Interviewer: The target is a CSN8/PSMD8/EIF3K domain-containing protein from Bilateria, with this sequence: MITDTGNIRKLAEDLEKQELDAPGGIPTSQVYAQLLAVYLYQNDLCNAKYLWKRIPQNVKNSHAELACIWKVGQKMWQRDFPGVYTALTVDWSENVGYIMQALLGKLSCDWYLWQVQSEELRMK

The starting minibinder is: SEMEELMEEFKEHLEEYMELMKEAKKGPSPSILFKIKKKALIMGSVMIMIKEVMEEEASGGSFSNQ

Predicted structure:
Amino acid sequence: MITDTGNIRKLAEDLEKQELDAPGGIPTSQVYAQLLAVYLYQNDLCNAKYLWKRIPQNVKNSHAELACIWKVGQKMWQRDFPGVYTALTVDWSENVGYIMQALLGKLSCDWYLWQVQSEELRMK
Amino acid sequence: SEMEELMEEFKEHLEEYMELMKEAKKGPSPSILFKIKKKALIMGSVMIMIKEVMEEEASGGSFSNQ
């Protein structure tokens, strides 16, 4: 029953340090992928979008997983929740997969809360 | 508009950046310097977004590719 929110926050800070310390300001694609996924888990869609914009195009082209992660973020930004679940149906790398599984669990809980809130509004 | 929203977004980050620089002058620390560098990355991202909106308006194109 204990959430891993504290571990994800520490991971986000470590990944941010790795980006800032990277030679030429360009970390590995693994750092980009994990950081993008962590921002989505935190529902920090602004930082996810900021990160996506600054990732060099050649890195995006050479690492298709980045676009898959961003597809999840695009669906979240659009509030297309069925689309989010479809986008999560991908064979993630090991380093990204556990973050995306945590995101799926968190979104399933938020979806339930949204349905409860919608029922309350209908009863007005 | 999208451009007005992006310019306000940039202004807000710039104000935060300037406050961090002011704090760094009082006593730099690894934590303050990290925040300054992070803010600079964010501002760079917003500038890219502004450039993209300007290019979309100049091209007159309505095709979405992202």

All structures and binding changes here are computed predictions, not measurements.

What does Leu41→Pro/Ile42→Thr do in the binder?

Designer: It is predicted to impair binding, so the starting sequence remains the working design. Leu41 normally rests against the target's Glu19, Leu20 and Arg54, and Ile42 against its Tyr50. The variant cannot be placed reliably, but proline probably disturbs the binder's second helix, and threonine offers less nonpolar surface.

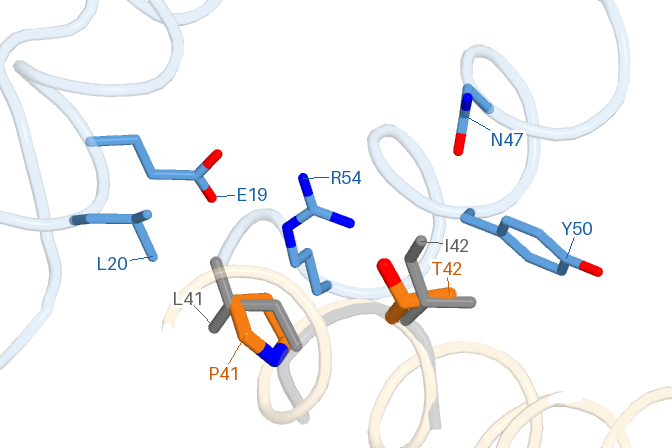
Leu41→Pro/Ile42→Thr overlaid on the earlier pose near target Glu19, Leu20, Tyr50 and Arg54, with old side chains gray, new ones orange and target residues blue. In every panel, a dashed line is a polar contact in that particular model; only those that persist from model to model count as bonds in the text.

Interviewer: What about Lys38→Tyr/Leu41→Asp/Gln66→Phe?

Designer: That is predicted to destabilize the complex greatly, and is dropped. Binder Lys38 forms a salt bridge with target Glu16, which tyrosine cannot replace. Aspartate would put a negative charge beside the target's Leu20 and Glu19. Either could hurt, though the new pose is uncertain. Gln66, in the binder's tail, has no lasting contact to lose.

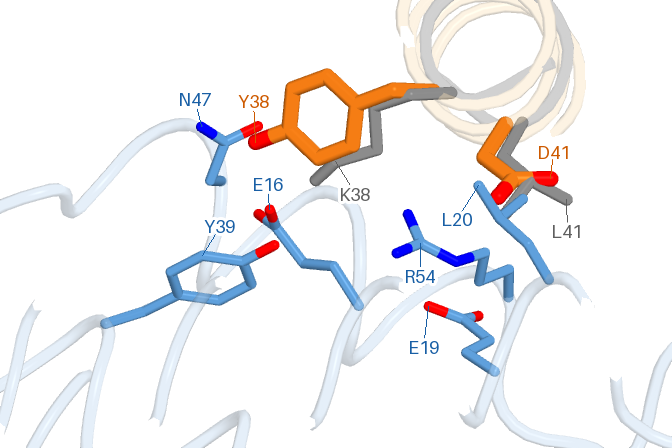
Lys38→Tyr/Leu41→Asp overlaid on the earlier pose near target Glu16, Glu19, Leu20 and Tyr39.

Interviewer: And Pro28→Ala/Glu52→Asp/Asn65→Asp?

Designer: It is predicted to be neutral and is not kept. The shorter Asp52 stops packing against target Lys53 but preserves the salt bridge. Binder loop positions 28 and 65 make no consistent contact before or after.

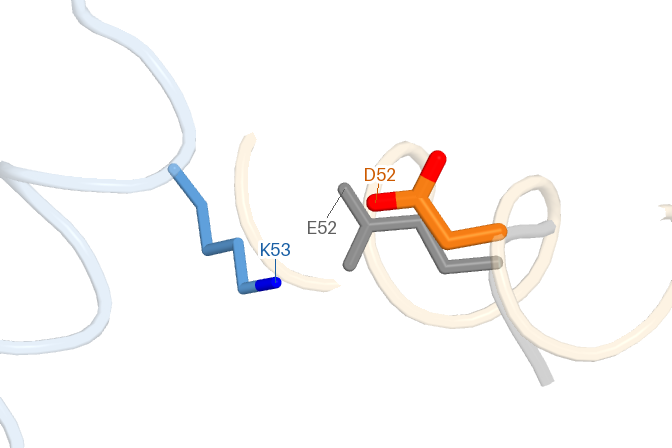
Glu52→Asp beside target Lys53.

Interviewer: How does Lys37→Tyr/Lys38→Arg/Ile48→Gln/Gln66→Lys fare?

Designer: It is predicted to be strongly deleterious, and is discarded. In the working design, Lys37 lies against target Leu20 and Ile48 against target Lys53. A bulky ring and a polar amide may suit those spots poorly, but with four mutations and no dependable pose, none can be singled out.

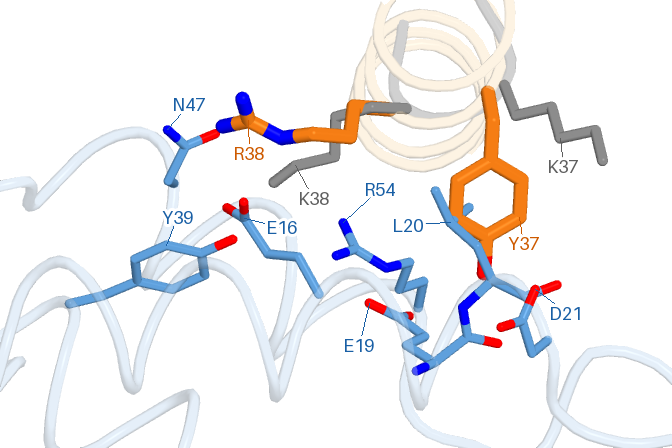
Lys37→Tyr/Lys38→Arg overlaid on the earlier pose near target Glu16, Leu20 and Asp21.

Interviewer: What happens with Glu9→Leu/Phe34→Leu?

Designer: The pair is predicted to impair binding, so neither stays. Glu9, on the binder's first helix, hydrogen-bonds to target Tyr50, which a leucine side chain cannot do. Binder Phe34 covers the target's Glu16, Lys17 and Leu20, and leucine may cover less. The variant's own contacts are unclear.

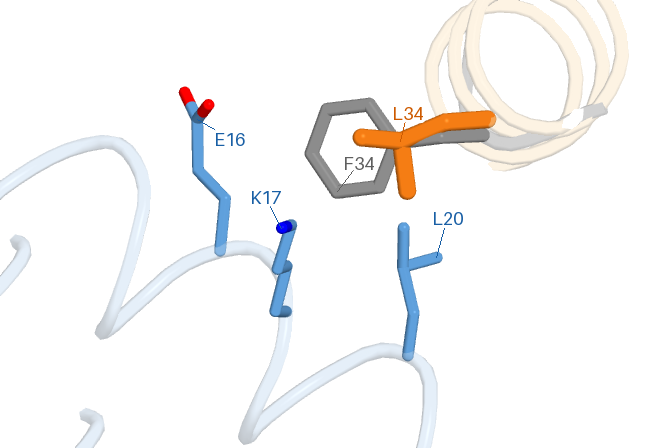
Phe34→Leu beside target Glu16, Lys17 and Leu20.

Interviewer: And Val46→Trp alone?

Designer: It is predicted to destabilize the complex, and valine stays. Val46 is among the binder residues surrounding target Tyr50. No trustworthy pose emerges, but tryptophan is plausibly too large for that space.

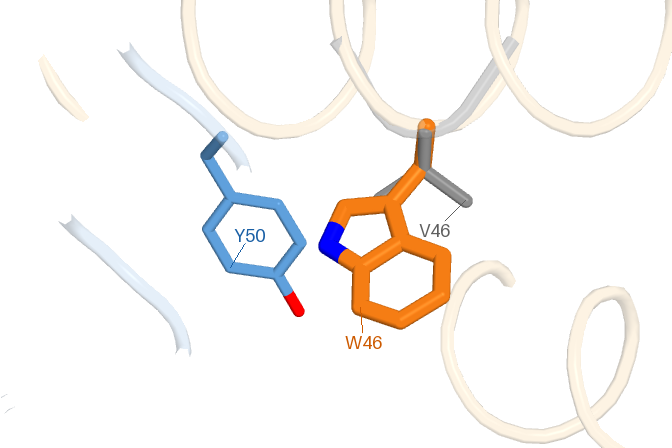
Val46→Trp overlaid on the earlier pose beside target Tyr50.

Interviewer: What does Phe34→Ile/Leu41→Tyr/Ile48→Ser do?

Designer: It is predicted to impair binding severely and is set aside. Binder Phe34 and Leu41 both meet target Leu20, while Ile48 meets target Lys53. Reshaping all three probably spoils the second helix's fit, although the variant's placement is too uncertain to show how.

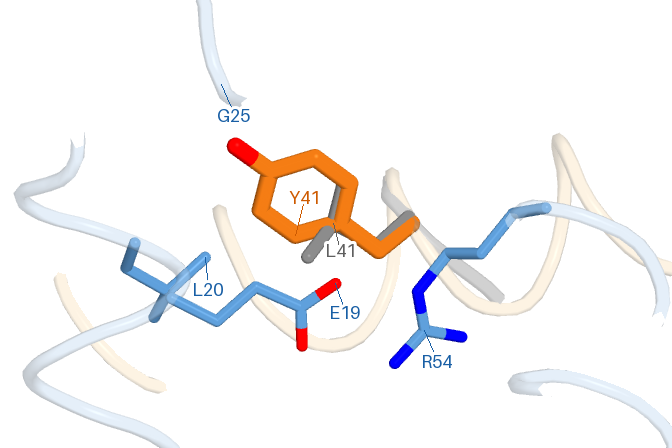
Leu41→Tyr overlaid on the earlier pose near target Glu19, Leu20 and Arg54.

Interviewer: And Lys38→Arg alone?

Designer: It is predicted to improve binding and enters the working design. Arginine keeps the salt bridge to target Glu16, adds packing against target Leu20, and hydrogen-bonds to target Asn47 in place of Tyr39. Its longer reach and broad charged tip seem to suit this site, despite the target's positive Arg54 remaining nearby.

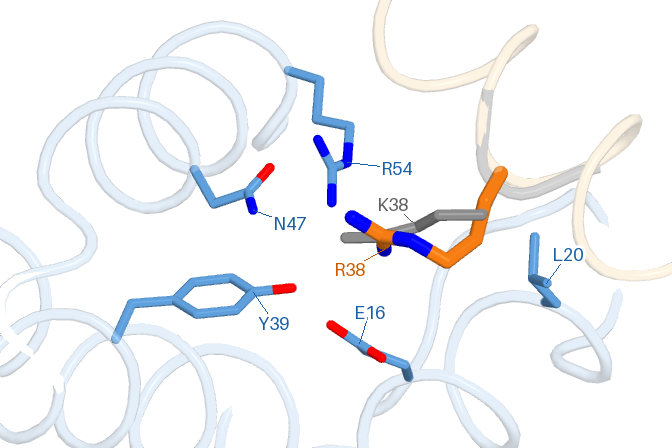
Lys38→Arg among target Glu16, Leu20, Tyr39, Asn47 and Arg54.

Interviewer: What about Pro28→Ala/Lys37→Arg/Arg38→Lys/Gln66→Asn?

Designer: This variant is predicted to stabilize the complex, and all four mutations carry forward. Arg37 still leans on target Leu20, but adds a hydrogen bond to its backbone and a salt bridge to target Asp21. Lysine at 38 retains only the Glu16 interaction, and the binder's loop positions stay unengaged. The gains at 37 may outweigh the losses at 38, though that mutation is not isolated.

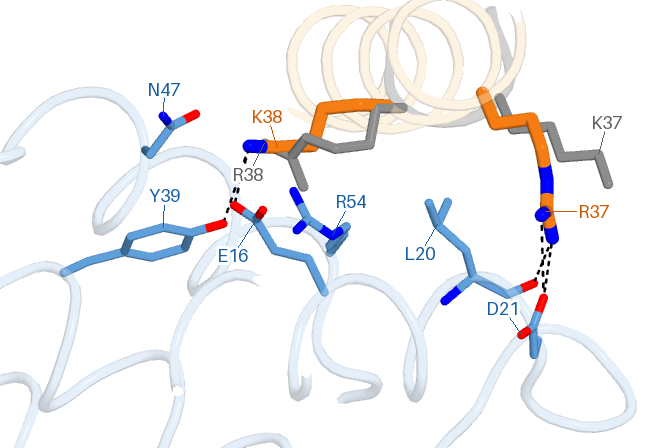
Lys37→Arg/Arg38→Lys near target Glu16, Leu20, Asp21 and Asn47.

Interviewer: How does His13→Asn/Ile42→Phe/Glu52→Leu compare?

Designer: It is predicted to be highly deleterious, leaving the working design unchanged. Binder His13 hydrogen-bonds to target Tyr50 and Ile42 presses against the same ring, so a shorter side chain and a bulkier one could upset that fit. Leucine also cannot keep Glu52's salt bridge to target Lys53. Without a credible pose, these explanations remain inferences.

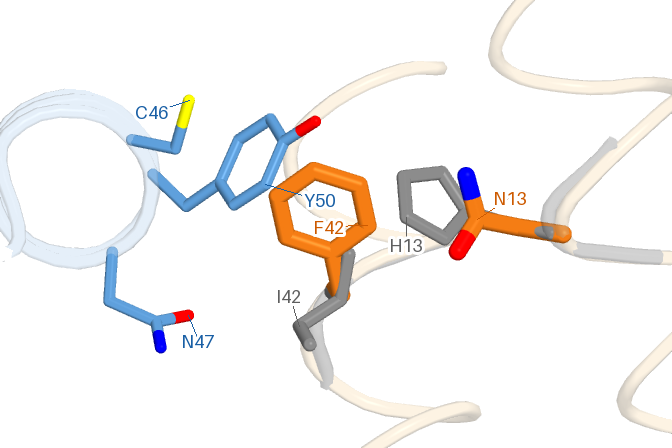
His13→Asn/Ile42→Phe overlaid on the earlier pose near target Cys46, Asn47 and Tyr50.

Interviewer: And Leu6→Val/Glu52→Asp?

Designer: The pair is predicted to be beneficial, and both are kept. The contacts do not explain why: binder position 6 has no persistent target contact, and either acid at 52 pairs with target Lys53. Asp52 also appears in the earlier neutral variant, so it cannot simply take the credit.

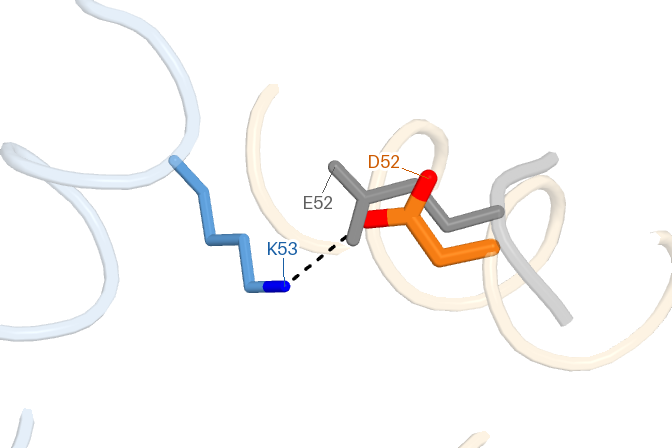
Glu52→Asp beside target Lys53.

Interviewer: What comes of Phe34→Val/Lys38→Arg/Met49→Gly?

Designer: It is predicted to destabilize the complex sharply and is rejected. Valine only grazes target Leu20, where phenylalanine spans Glu16, Lys17 and Leu20. Glycine hardly reaches target Lys53, where methionine covers Lys49, Tyr50 and Lys53. Binder Ile48 also shifts from target Arg54 to Lys53. Arg38 gains hydrogen bonds to target Tyr39 and Asn47, but these apparently cannot offset the lost packing.

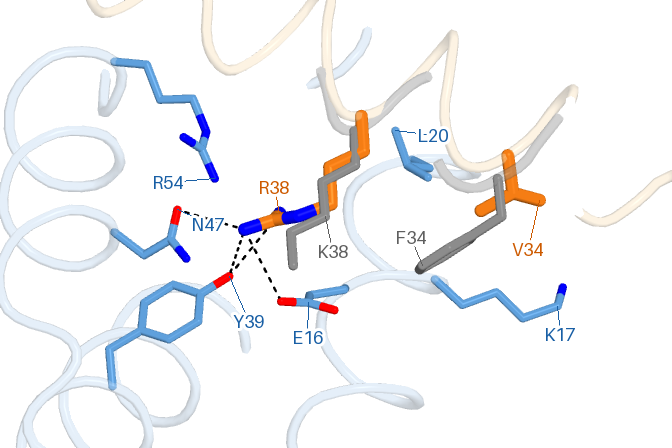
Phe34→Val/Lys38→Arg near target Glu16, Lys17, Leu20, Tyr39 and Asn47.

Interviewer: What about Met7→Leu/Lys38→Arg/Asn65→Asp?

Designer: It is predicted to improve binding and becomes the working design. Arg38 keeps the salt bridge to target Glu16, packs against Leu20 and hydrogen-bonds to both Tyr39 and Asn47. In the binder, Leu7 makes no regular target contact, Asp65 just brushes target Trp70 and Gln74, and Ile48 gains contact with target Lys53. Arginine probably contributes, given its earlier result alone.

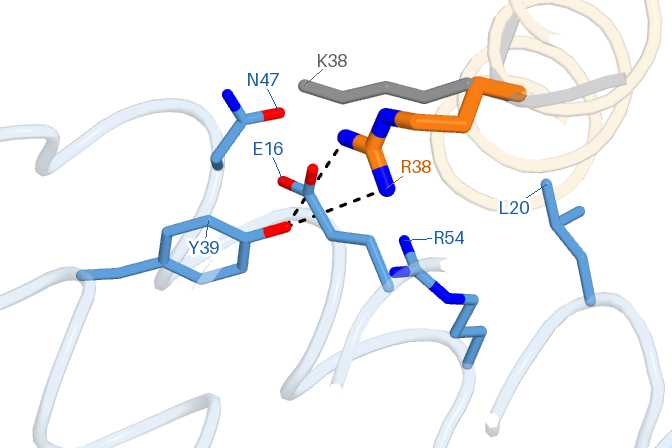
Lys38→Arg among target Glu16, Leu20, Tyr39, Asn47 and Arg54.

Interviewer: And Met49→Ser/Asp65→Met?

Designer: That is predicted to impair binding greatly, so neither is retained. Serine gives up methionine's packing against target Tyr50 and scarcely meets Lys53, while binder position 65 loses only faint contacts. Shrinking residue 49 is the likelier cause, consistent with the glycine variant.

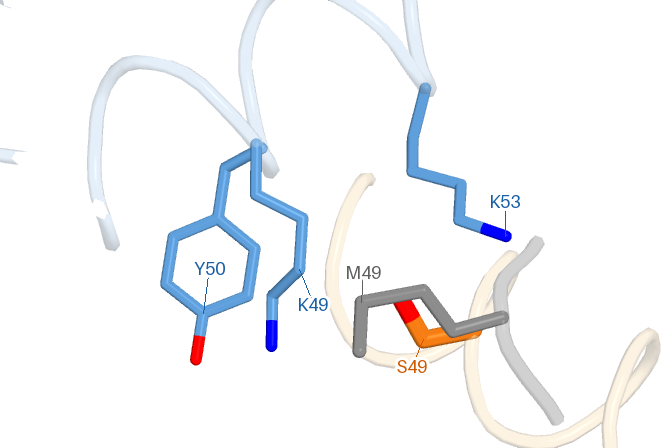
Met49→Ser beside target Lys49, Tyr50 and Lys53.

Interviewer: What does Glu12→Asp/Leu14→Phe do?

Designer: It is predicted to be neutral and is not carried forward. Both positions are on the binder's first helix, and neither engages the target consistently before or after, which fits the result.

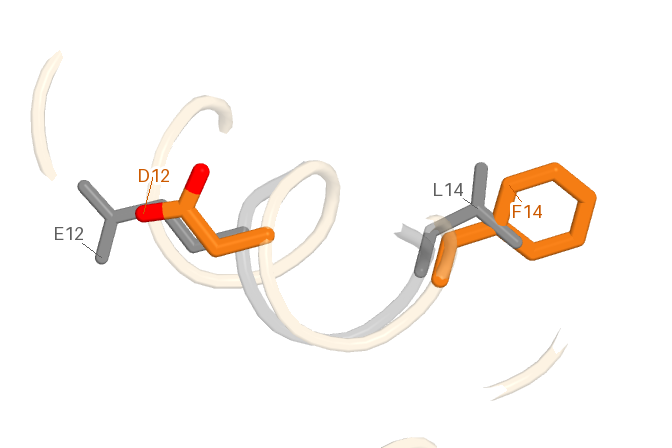
Glu12→Asp/Leu14→Phe, with no target residue near enough to draw.

Interviewer: How does Arg38→Lys/Met49→Leu fare?

Designer: It is predicted to be deleterious and is dropped. Leucine still sits against target Tyr50 and Lys53, but lysine loses the contacts with target Leu20, Tyr39 and Asn47. A new salt bridge from binder Glu9 to target Lys49 apparently does not compensate. The losses at 38 offer the clearer explanation, though leucine may contribute.

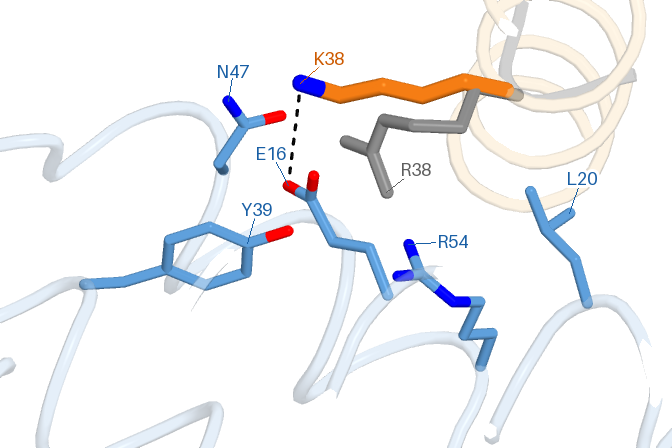
Arg38→Lys among target Glu16, Leu20, Tyr39, Asn47 and Arg54.

Interviewer: Which design comes out best overall?

Designer: The one carrying Leu6→Val/Met7→Leu/Pro28→Ala/Lys37→Arg/Lys38→Arg/Glu52→Asp/Asn65→Asp/Gln66→Asn. Together these are predicted to improve binding greatly over the start, with a confidently modelled interface. Its sequence is: SEMEEVLEEFKEHLEEYMELMKEAKKGASPSILFKIRRKALIMGSVMIMIKDVMEEEASGGSFSDN

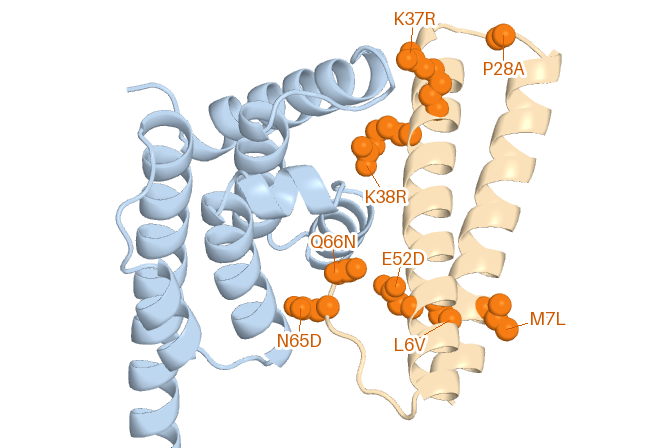
The final complex, with the target pale blue, the binder pale orange and side chains that differ from the start as orange spheres.

Interviewer: What does this target want from a binder?

Designer: The predictions favor a helix that covers two patches. Around target Leu20, they favor the binder's aromatic Phe34 and nonpolar Leu41, with Arg37 reaching target Asp21 and Arg38 reaching target Glu16, Tyr39 and Asn47. Only Arg38 has a predicted benefit as a lone mutation.

Around target Tyr50, the favored binder supplies hydrogen bonds from Glu9, His13 and Ser45, compact nonpolar side chains at Ile42 and Val46, and a long one at Met49. Beside these, its Ile48 lies against target Lys53 and Arg54, and an acid at 52 pairs with that lysine.

The predictions disfavor tryptophan at 46. From combined mutations, and so less certainly, they also argue against shrinking 34 or 49, putting proline, aspartate or tyrosine at 41, making 48 polar, or replacing the side chains that hydrogen-bond to target Tyr50.